Reading a minibinder's interface with a bacterial four helix bundle

The starting design is an 89-residue minibinder that rests its second and third helices against a bacterial four helix bundle protein.

Target sequence: MKEQLKKSTKLFAHDCVKFTELLPSTYLGNHIKGQLIRCSTSVVANYRATCMTQSKASFVANISIVIEEVYESNFWLEFALDENLIQKEKAEYLLKESS

Starting design: MRFRAAMRALRNWVESGGGRLSFLSIMKQFAEMIDDPEVLESALDLLDDIAEASANRDEEGSEEKLRRLIERLEEELYDYFRRRRRRRR

The predicted pose of the binder on its target:
């Protein structure tokens, strides 16, 4: 019963989507928006797949994919901050959750 | 010993108030060392309960619940690994 992490991954993705609404409508802002939505929603989808696995090998393989998508989500959040596209306070929570 | 390293990682995550998604790495670390499917399912259930207790840490009694869950996980896995070592002799 992996309900707590299902909840946490889903909340993370929703908050990432909300975060992208703060990005400017520039080429870079739109690029980060697209990437962050893709990888953060992939975290949710792949974690749910992880919960459906029936073997150790499948569990480890699937959760590894989830972890990689969390790392990429963290990268795009950090990059948005590094490029001064958003205030640190707006990204702080998500950076903490994904690091 | 992989078990002790995994328990240390879990305790460090709890003490530091680690990000909720970094807990996924802890779940993976435990899963990698458990071959018995029933033991694995029990461990993953306990780990999810630990994540829940950590998320509710502001509630009365949550720190004690968290401590008990970690202790139970450690006891179950210690017994499991002791049995495996005896079979290998």
């Amino acid at each position: 019963m992996k309900e707590q992490l299902k909840k946490s991954t889903k909340l993370f993705a929703h908050d990432c989507v909300k975060f992208t609404e703060l990005l400017p409508s520039t080429y870079l802002g739109n690029h980060i928006k697209g990437q962050l939505i893709r990888c953060s929603t992939s975290v949710v989808a792949n974690y749910r797949a992880t919960c459906m696995t029936q073997s150790k090998a499948s569990f480890v393989a699937n959760i590894s994919i989830v972890i990689e998508e969390v790392y990429e989500s963290n990268f795009w959040l950090e990059f948005a901050l590094d490029e001064n596209l958003i205030q640190k306070e707006k990204a702080e929570y998500l950076l903490k959750e994904s690091s | 010993m992989r078990f002790r390293a995994a328990m240390r990682a879990l305790r460090n995550w709890v003490e530091s108030g680690g990000g909720r998604l970094s807990f996924l790495s802890i779940m993976k670390q435990f899963a990698e060392m458990i071959d018995d499917p029933e033991v694995l399912e029990s461990a993953l259930d306990l780990l999810d309960d630990i994540a829940e207790a950590s998320a509710n840490r502001d509630e009365e009694g949550s720190e004690e619940k968290l401590r008990r869950l970690i202790e139970r996980l450690e006891e179950e896995l210690y017994d499991y690994f002791r049995r495996r070592r005896r079979r290998r002799r």

Helix 2 lays Leu21, Leu24 and Ala31 along a largely hydrophobic face of the target. In the following loop, Asp35 pairs with target Lys56, while Asp48 on helix 3 hydrogen-bonds to the backbone near the target's N-terminus. All structures and outcomes here are computed rather than measured, so real binding may differ.

Each candidate makes substitutions in the parent sequence, the best binder so far.

Can I order F23E+D35N+E52D without worrying about losing binding? Phe23 on helix 2 grazes target Lys56's distant neighbor Leu5, Asp35 forms the salt bridge, and Glu52 on helix 3 rests against target Gln4.

Prediction: No, binding likely drops. Glu23 meets target Leu5 and Asp52 still reaches target Gln4, but neutral Asn35 offers target Lys56 only a hydrogen bond. Losing the charge pair may matter, though the three effects cannot be separated.

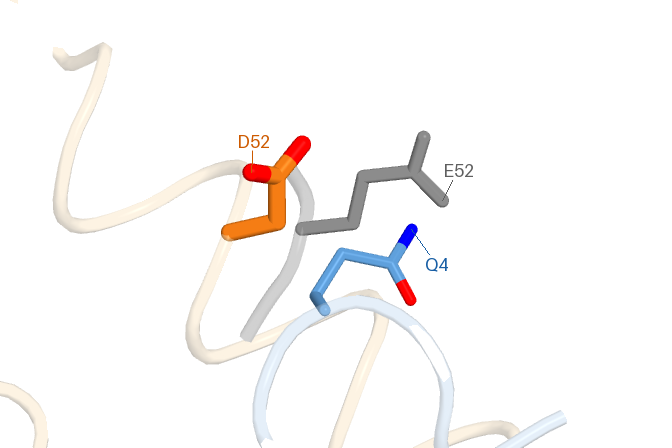
E52D beside target Gln4, with the old side chain gray, the new one orange and the target blue. Dashes in these pictures mark polar contacts in a single prediction; some don't hold up in repeat predictions, and the text doesn't count them.

Would G19S strengthen the binder's grip? Gly19, in the loop before helix 2, brushes target Lys96 and Glu97.

Prediction: No, binding stays roughly where it was. Ser19 settles against target Glu97, but binder Leu21 loses its backbone hydrogen bond to that residue, perhaps an even trade.

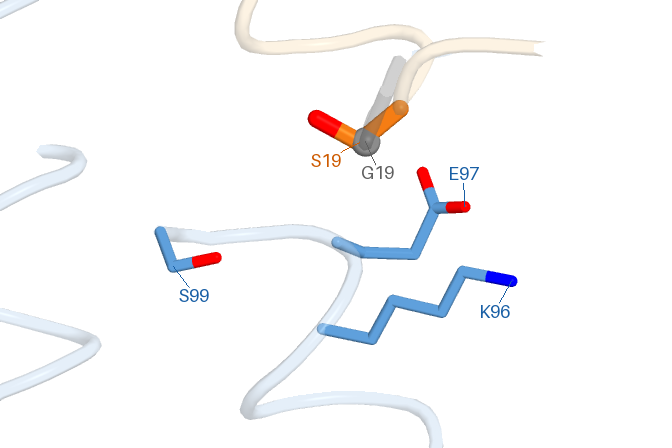
G19S near target Lys96, Glu97 and Ser99.

Would I34L help or hurt the interaction? Loop residue Ile34 only skims target Lys56.

Prediction: Neither, really. Leucine stays just as peripheral, so the target probably notices little of the changed branching.

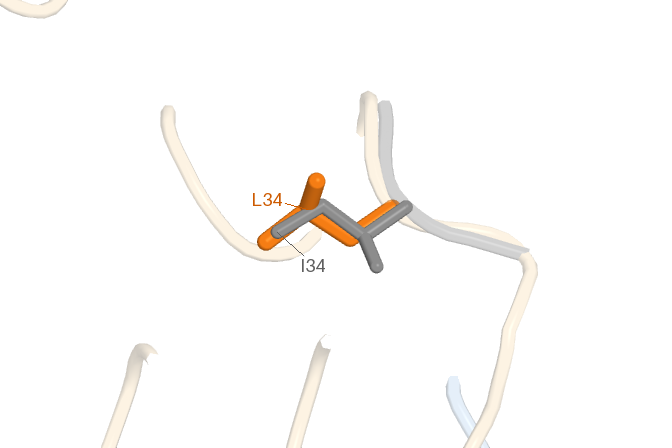
I34L, with no target residue close enough to show.

Does binding get worse or better with L21K+E32F+D45N? Leu21 nestles among target Ser8, Thr9, Phe12, Val70 and Glu97. Glu32 on helix 2 meets target Lys56 and Val60, and Asp45 on helix 3 hydrogen-bonds to the backbone of target Met1.

Prediction: Worse, most likely. Lys21 moves to target Ile67, Val70, Tyr71 and Ser99, Phe32 loses target Val60, and Asn45 keeps its hydrogen bond. A charged side chain plausibly suits the patch around target Phe12 poorly, but the other substitutions may contribute.

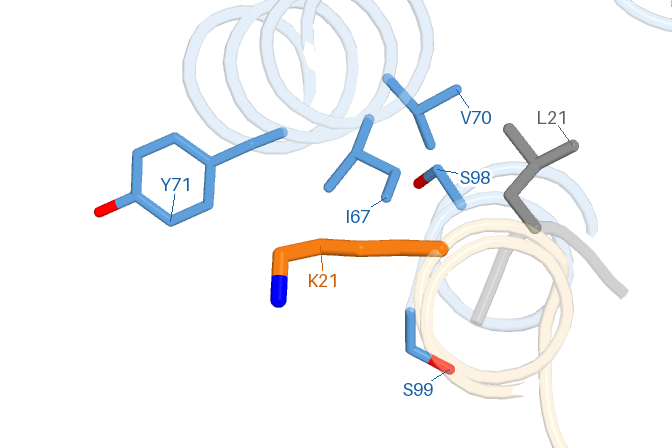
L21K near target Ile67, Val70, Tyr71 and Ser99, with the old binder laid onto the new pose.

Can I make L24F+L40M+D48N without losing binding? Leu24 touches target Leu5, Tyr47, Ile63 and Ile67. On helix 3, Leu40 leans on target Lys56, and Asp48 bonds to the backbone of target Glu3, Gln4 and Leu5.

Prediction: Yes, binding should hold steady. The larger Phe24 adds target Thr9, Val66 and Val70, and Met40 adds target Phe59. Asn48 gives up the backbone bonds and lies against target Met1. Extra hydrophobic contact may offset the lost polar anchor.

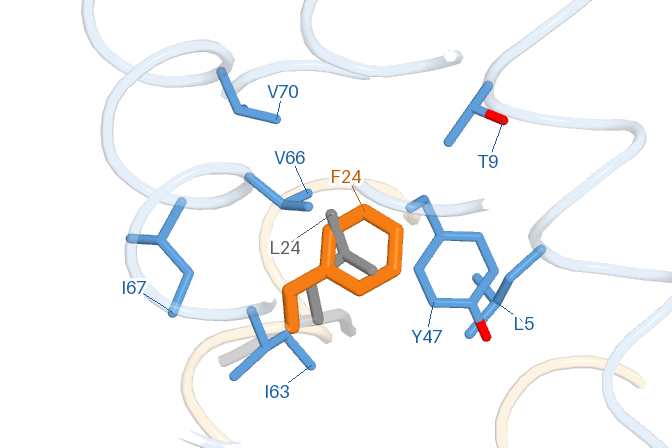
L24F among target Leu5, Thr9, Tyr47, Ile63, Val66, Ile67 and Val70.

Would D45E tighten the grip? It lengthens the side chain that hydrogen-bonds to the backbone of target Met1.

Prediction: No, binding is about the same. Glu45 touches target Met1 without the hydrogen bond, suggesting that this bond is dispensable.

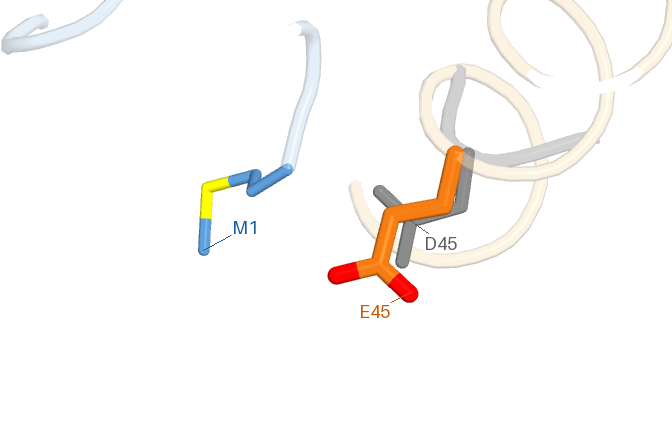
D45E beside target Met1.

Would E52L help or hurt? It removes the charge from the residue lying against target Gln4.

Prediction: Neither. Leu52 keeps that contact, so the charge appears unnecessary here.

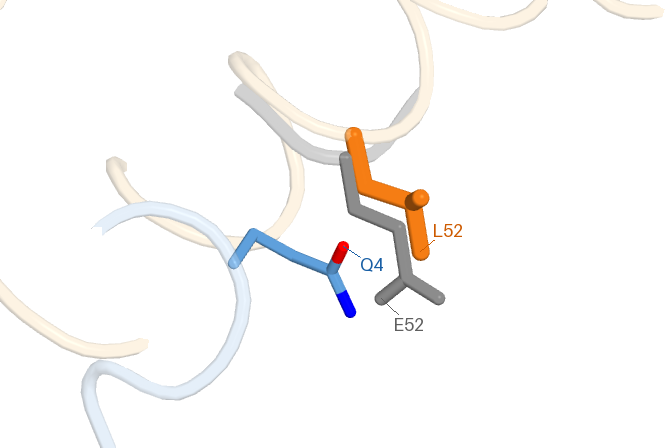
E52L beside target Gln4.

Is binding worse or better with E52V, at that same contact with target Gln4?

Prediction: Most likely worse. Val52 hardly reaches target Gln4, and binder Asp48 loses both its packing there and its bond to the backbone of target Leu5. Valine is shorter than leucine, beta-branched and less comfortable in a helix, which may unsettle the neighboring anchor.

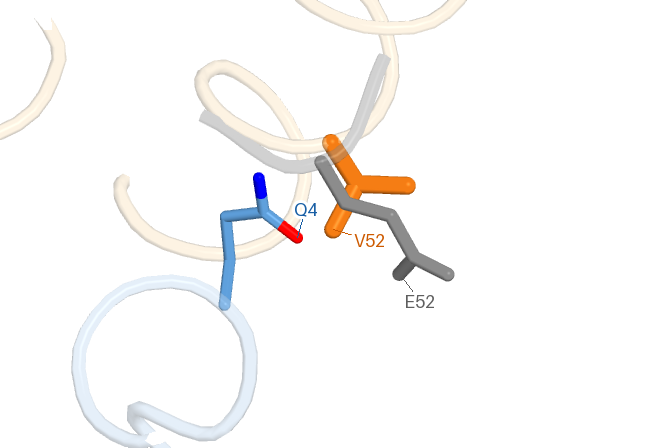
E52V beside target Gln4.

Can I order S25I and expect to keep binding? Ser25 on helix 2 lightly touches target Ile67.

Prediction: Yes, binding should stay level. Ile25 sits against target Ile67, while binder Arg20 takes over target Thr9 and Phe12 from binder Leu21. Contact seems to be mostly redistributed.

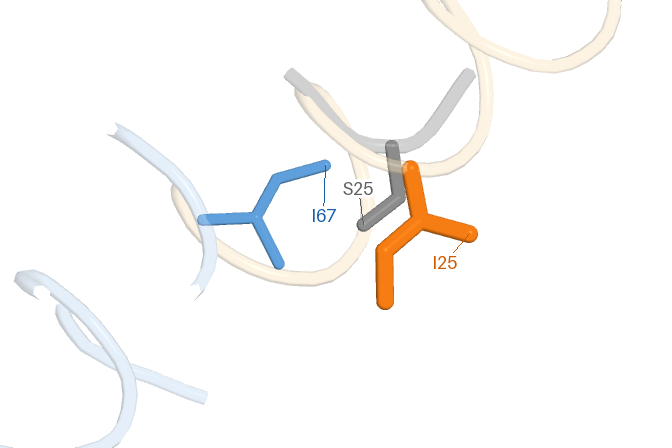
S25I beside target Ile67.

Would G19R+E32M+D35E strengthen the grip? Gly19 skirts target Lys96 and Glu97, Glu32 contacts target Lys56 and Val60, and Asp35 pairs with that same lysine.

Prediction: No, it weakens the grip greatly. Arg19 and Glu35 find no stable partner, and Met32 ends up at target Tyr71, well along the helix from its old site. This suggests that the binder has shifted, though no single substitution can be blamed.

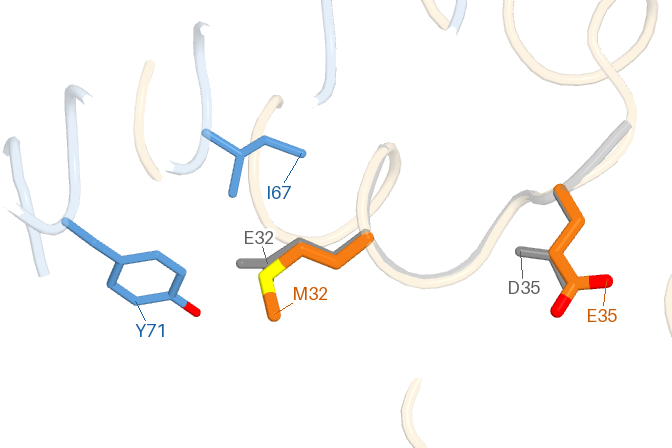
E32M and D35E with target Ile67 and Tyr71, the old binder laid onto the new pose.

Would L44I help or hurt? Leu44 on helix 3 lies against target Lys2 and Phe59.

Prediction: Help, and this becomes the parent sequence. Ile44 keeps both partners, binder Asp45 gains a salt bridge to target Lys2, and binder Met27 leaves target Leu5. The new branching may seat helix 3 in a way that allows the charge pair.

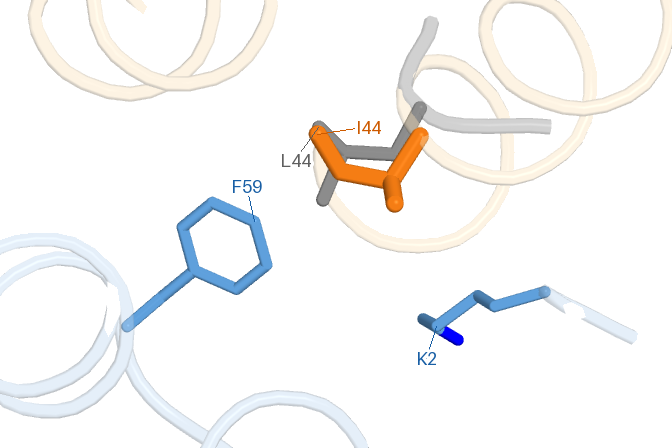
L44I with target Lys2 and Phe59.

Does A31G make binding worse or better? It removes the methyl group that meets target Phe59.

Prediction: Most likely neither. Gly31 makes only glancing contacts, while binder Leu40 moves from target Lys56 to Phe59, possibly compensating.

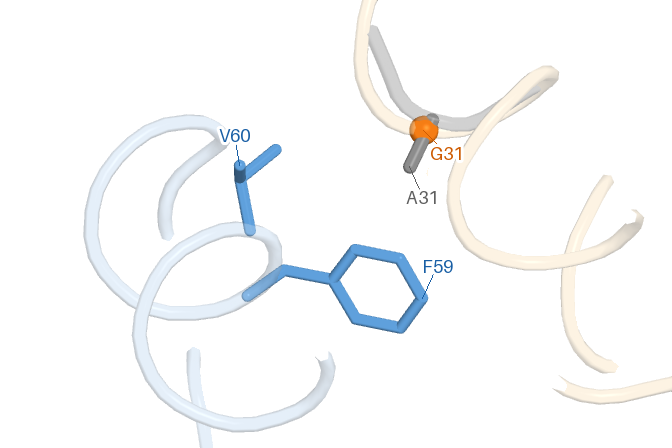
A31G near target Phe59 and Val60.

Can I order R20L+D35E+P37F without risking binding? Arg20 on helix 2 contacts target Ser8 and Glu97, Asp35 pairs with target Lys56, and Pro37 on helix 3 just reaches target Gln54.

Prediction: Yes, binding should improve, and all three join L44I in the parent sequence. Leu20 covers target Thr9, Phe12 and Val70 and makes backbone bonds with target Glu97 and Ser99, while binder Leu21 slides toward target Ile67. Glu35 keeps the salt bridge, and Phe37 rests on target Gln54 and Ser55. Added nonpolar contact at both ends of the interface may explain the gain, but the credit belongs to the set. D35E also appeared in the candidate with the large predicted loss, so its company evidently matters.

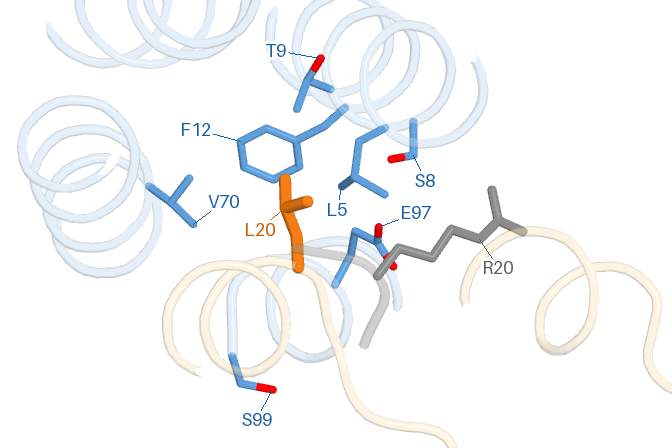
R20L among target Leu5, Ser8, Thr9, Phe12, Val70, Glu97 and Ser99.

Would D49S strengthen the hold on the target? Asp49 on helix 3 has no lasting contact with it.

Prediction: No, binding stays about where it was. Ser49 has no partner either, which probably explains the indifference.

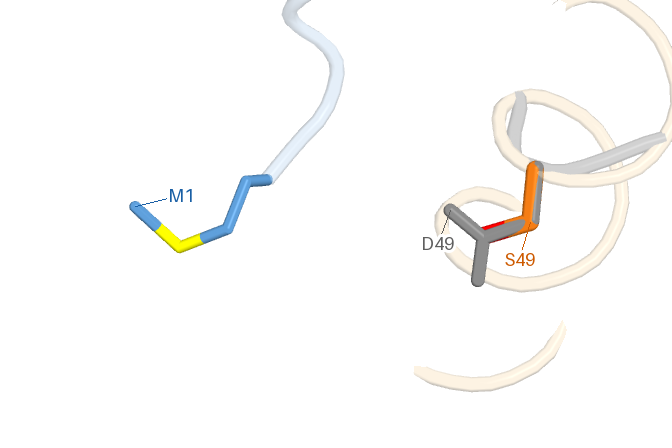
D49S with target Met1.

Would G19S+L21Y+E41M help or hurt? Gly19 brushes the target's C-terminal end, Leu21 now contacts target Ile67, Val70 and Ser99, and Glu41 on helix 3 grazes target Lys2.

Prediction: Neither, really. Ser19 bonds to the backbone of target Ser99, Tyr21 adds target Tyr71 and Ser98, and Met41 reaches target Phe59. However, binder Ser22 loses its backbone bond with target Ser99 and binder Leu24 leaves target Ile63, so gains and losses may cancel.

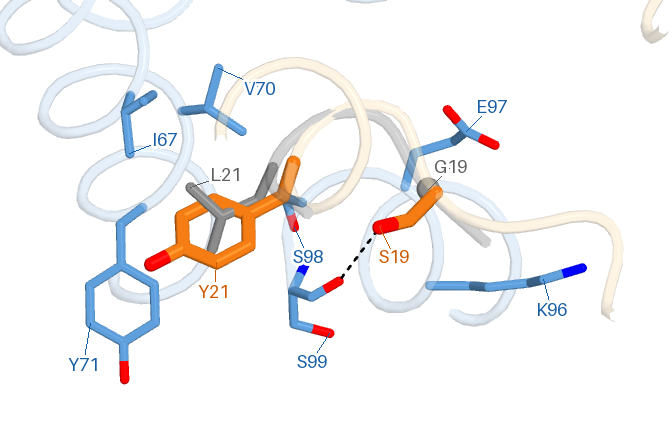
L21Y and G19S near target Ile67, Val70, Tyr71 and Lys96 through Ser99.

Does binding get worse or better with S25Q+A31G+I44V? Ser25 skims target Ile67, Ala31 meets target Phe59, and Ile44 touches target Lys2 and Phe59.

Prediction: Neither, most likely. Gln25 reaches further onto target Ile67, Gly31 makes little contact, and Val44 keeps both partners. Valine shares isoleucine's beta branch, which may preserve the fit.

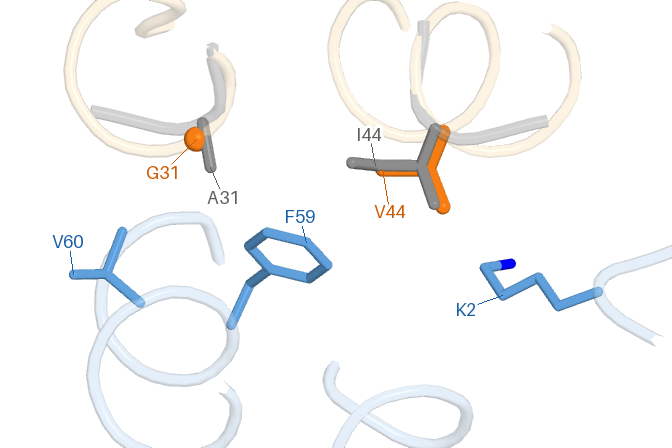
I44V and A31G near target Lys2, Phe59 and Val60.

The best design overall carries R20L+D35E+P37F+L44I. It is predicted to bind better than the start, with a confidently modelled interface.

Final design: MRFRAAMRALRNWVESGGGLLSFLSIMKQFAEMIEDFEVLESAIDLLDDIAEASANRDEEGSEEKLRRLIERLEEELYDYFRRRRRRRR

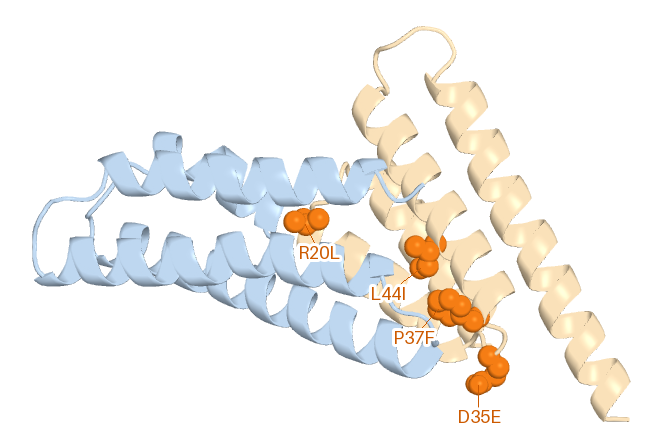
The final complex, with the target pale blue, the binder pale orange and the side chains that differ from the start as orange spheres.

The predictions favor a hydrophobic face on helix 2, with leucines at binder positions 20, 21 and 24 covering target Phe12, Tyr47, Ile63, Ile67 and Val70. They favor an acid at 35 that reaches target Lys56, and isoleucine over leucine at 44, the only gain traced to a single substitution. Binder Asp48 anchors the target's N-terminal backbone, Asp45 pairs with target Lys2, and Phe37 extends the interface as part of a favorable set. Position 52 accepts glutamate or leucine, while 31, 34 and 49 tolerate the changes tried.

The predictions argue against valine at binder position 52. Less certainly, because these came in groups, they also disfavor lysine at 21, a neutral residue at 35, and bulky hydrophobic replacements for binder Glu32.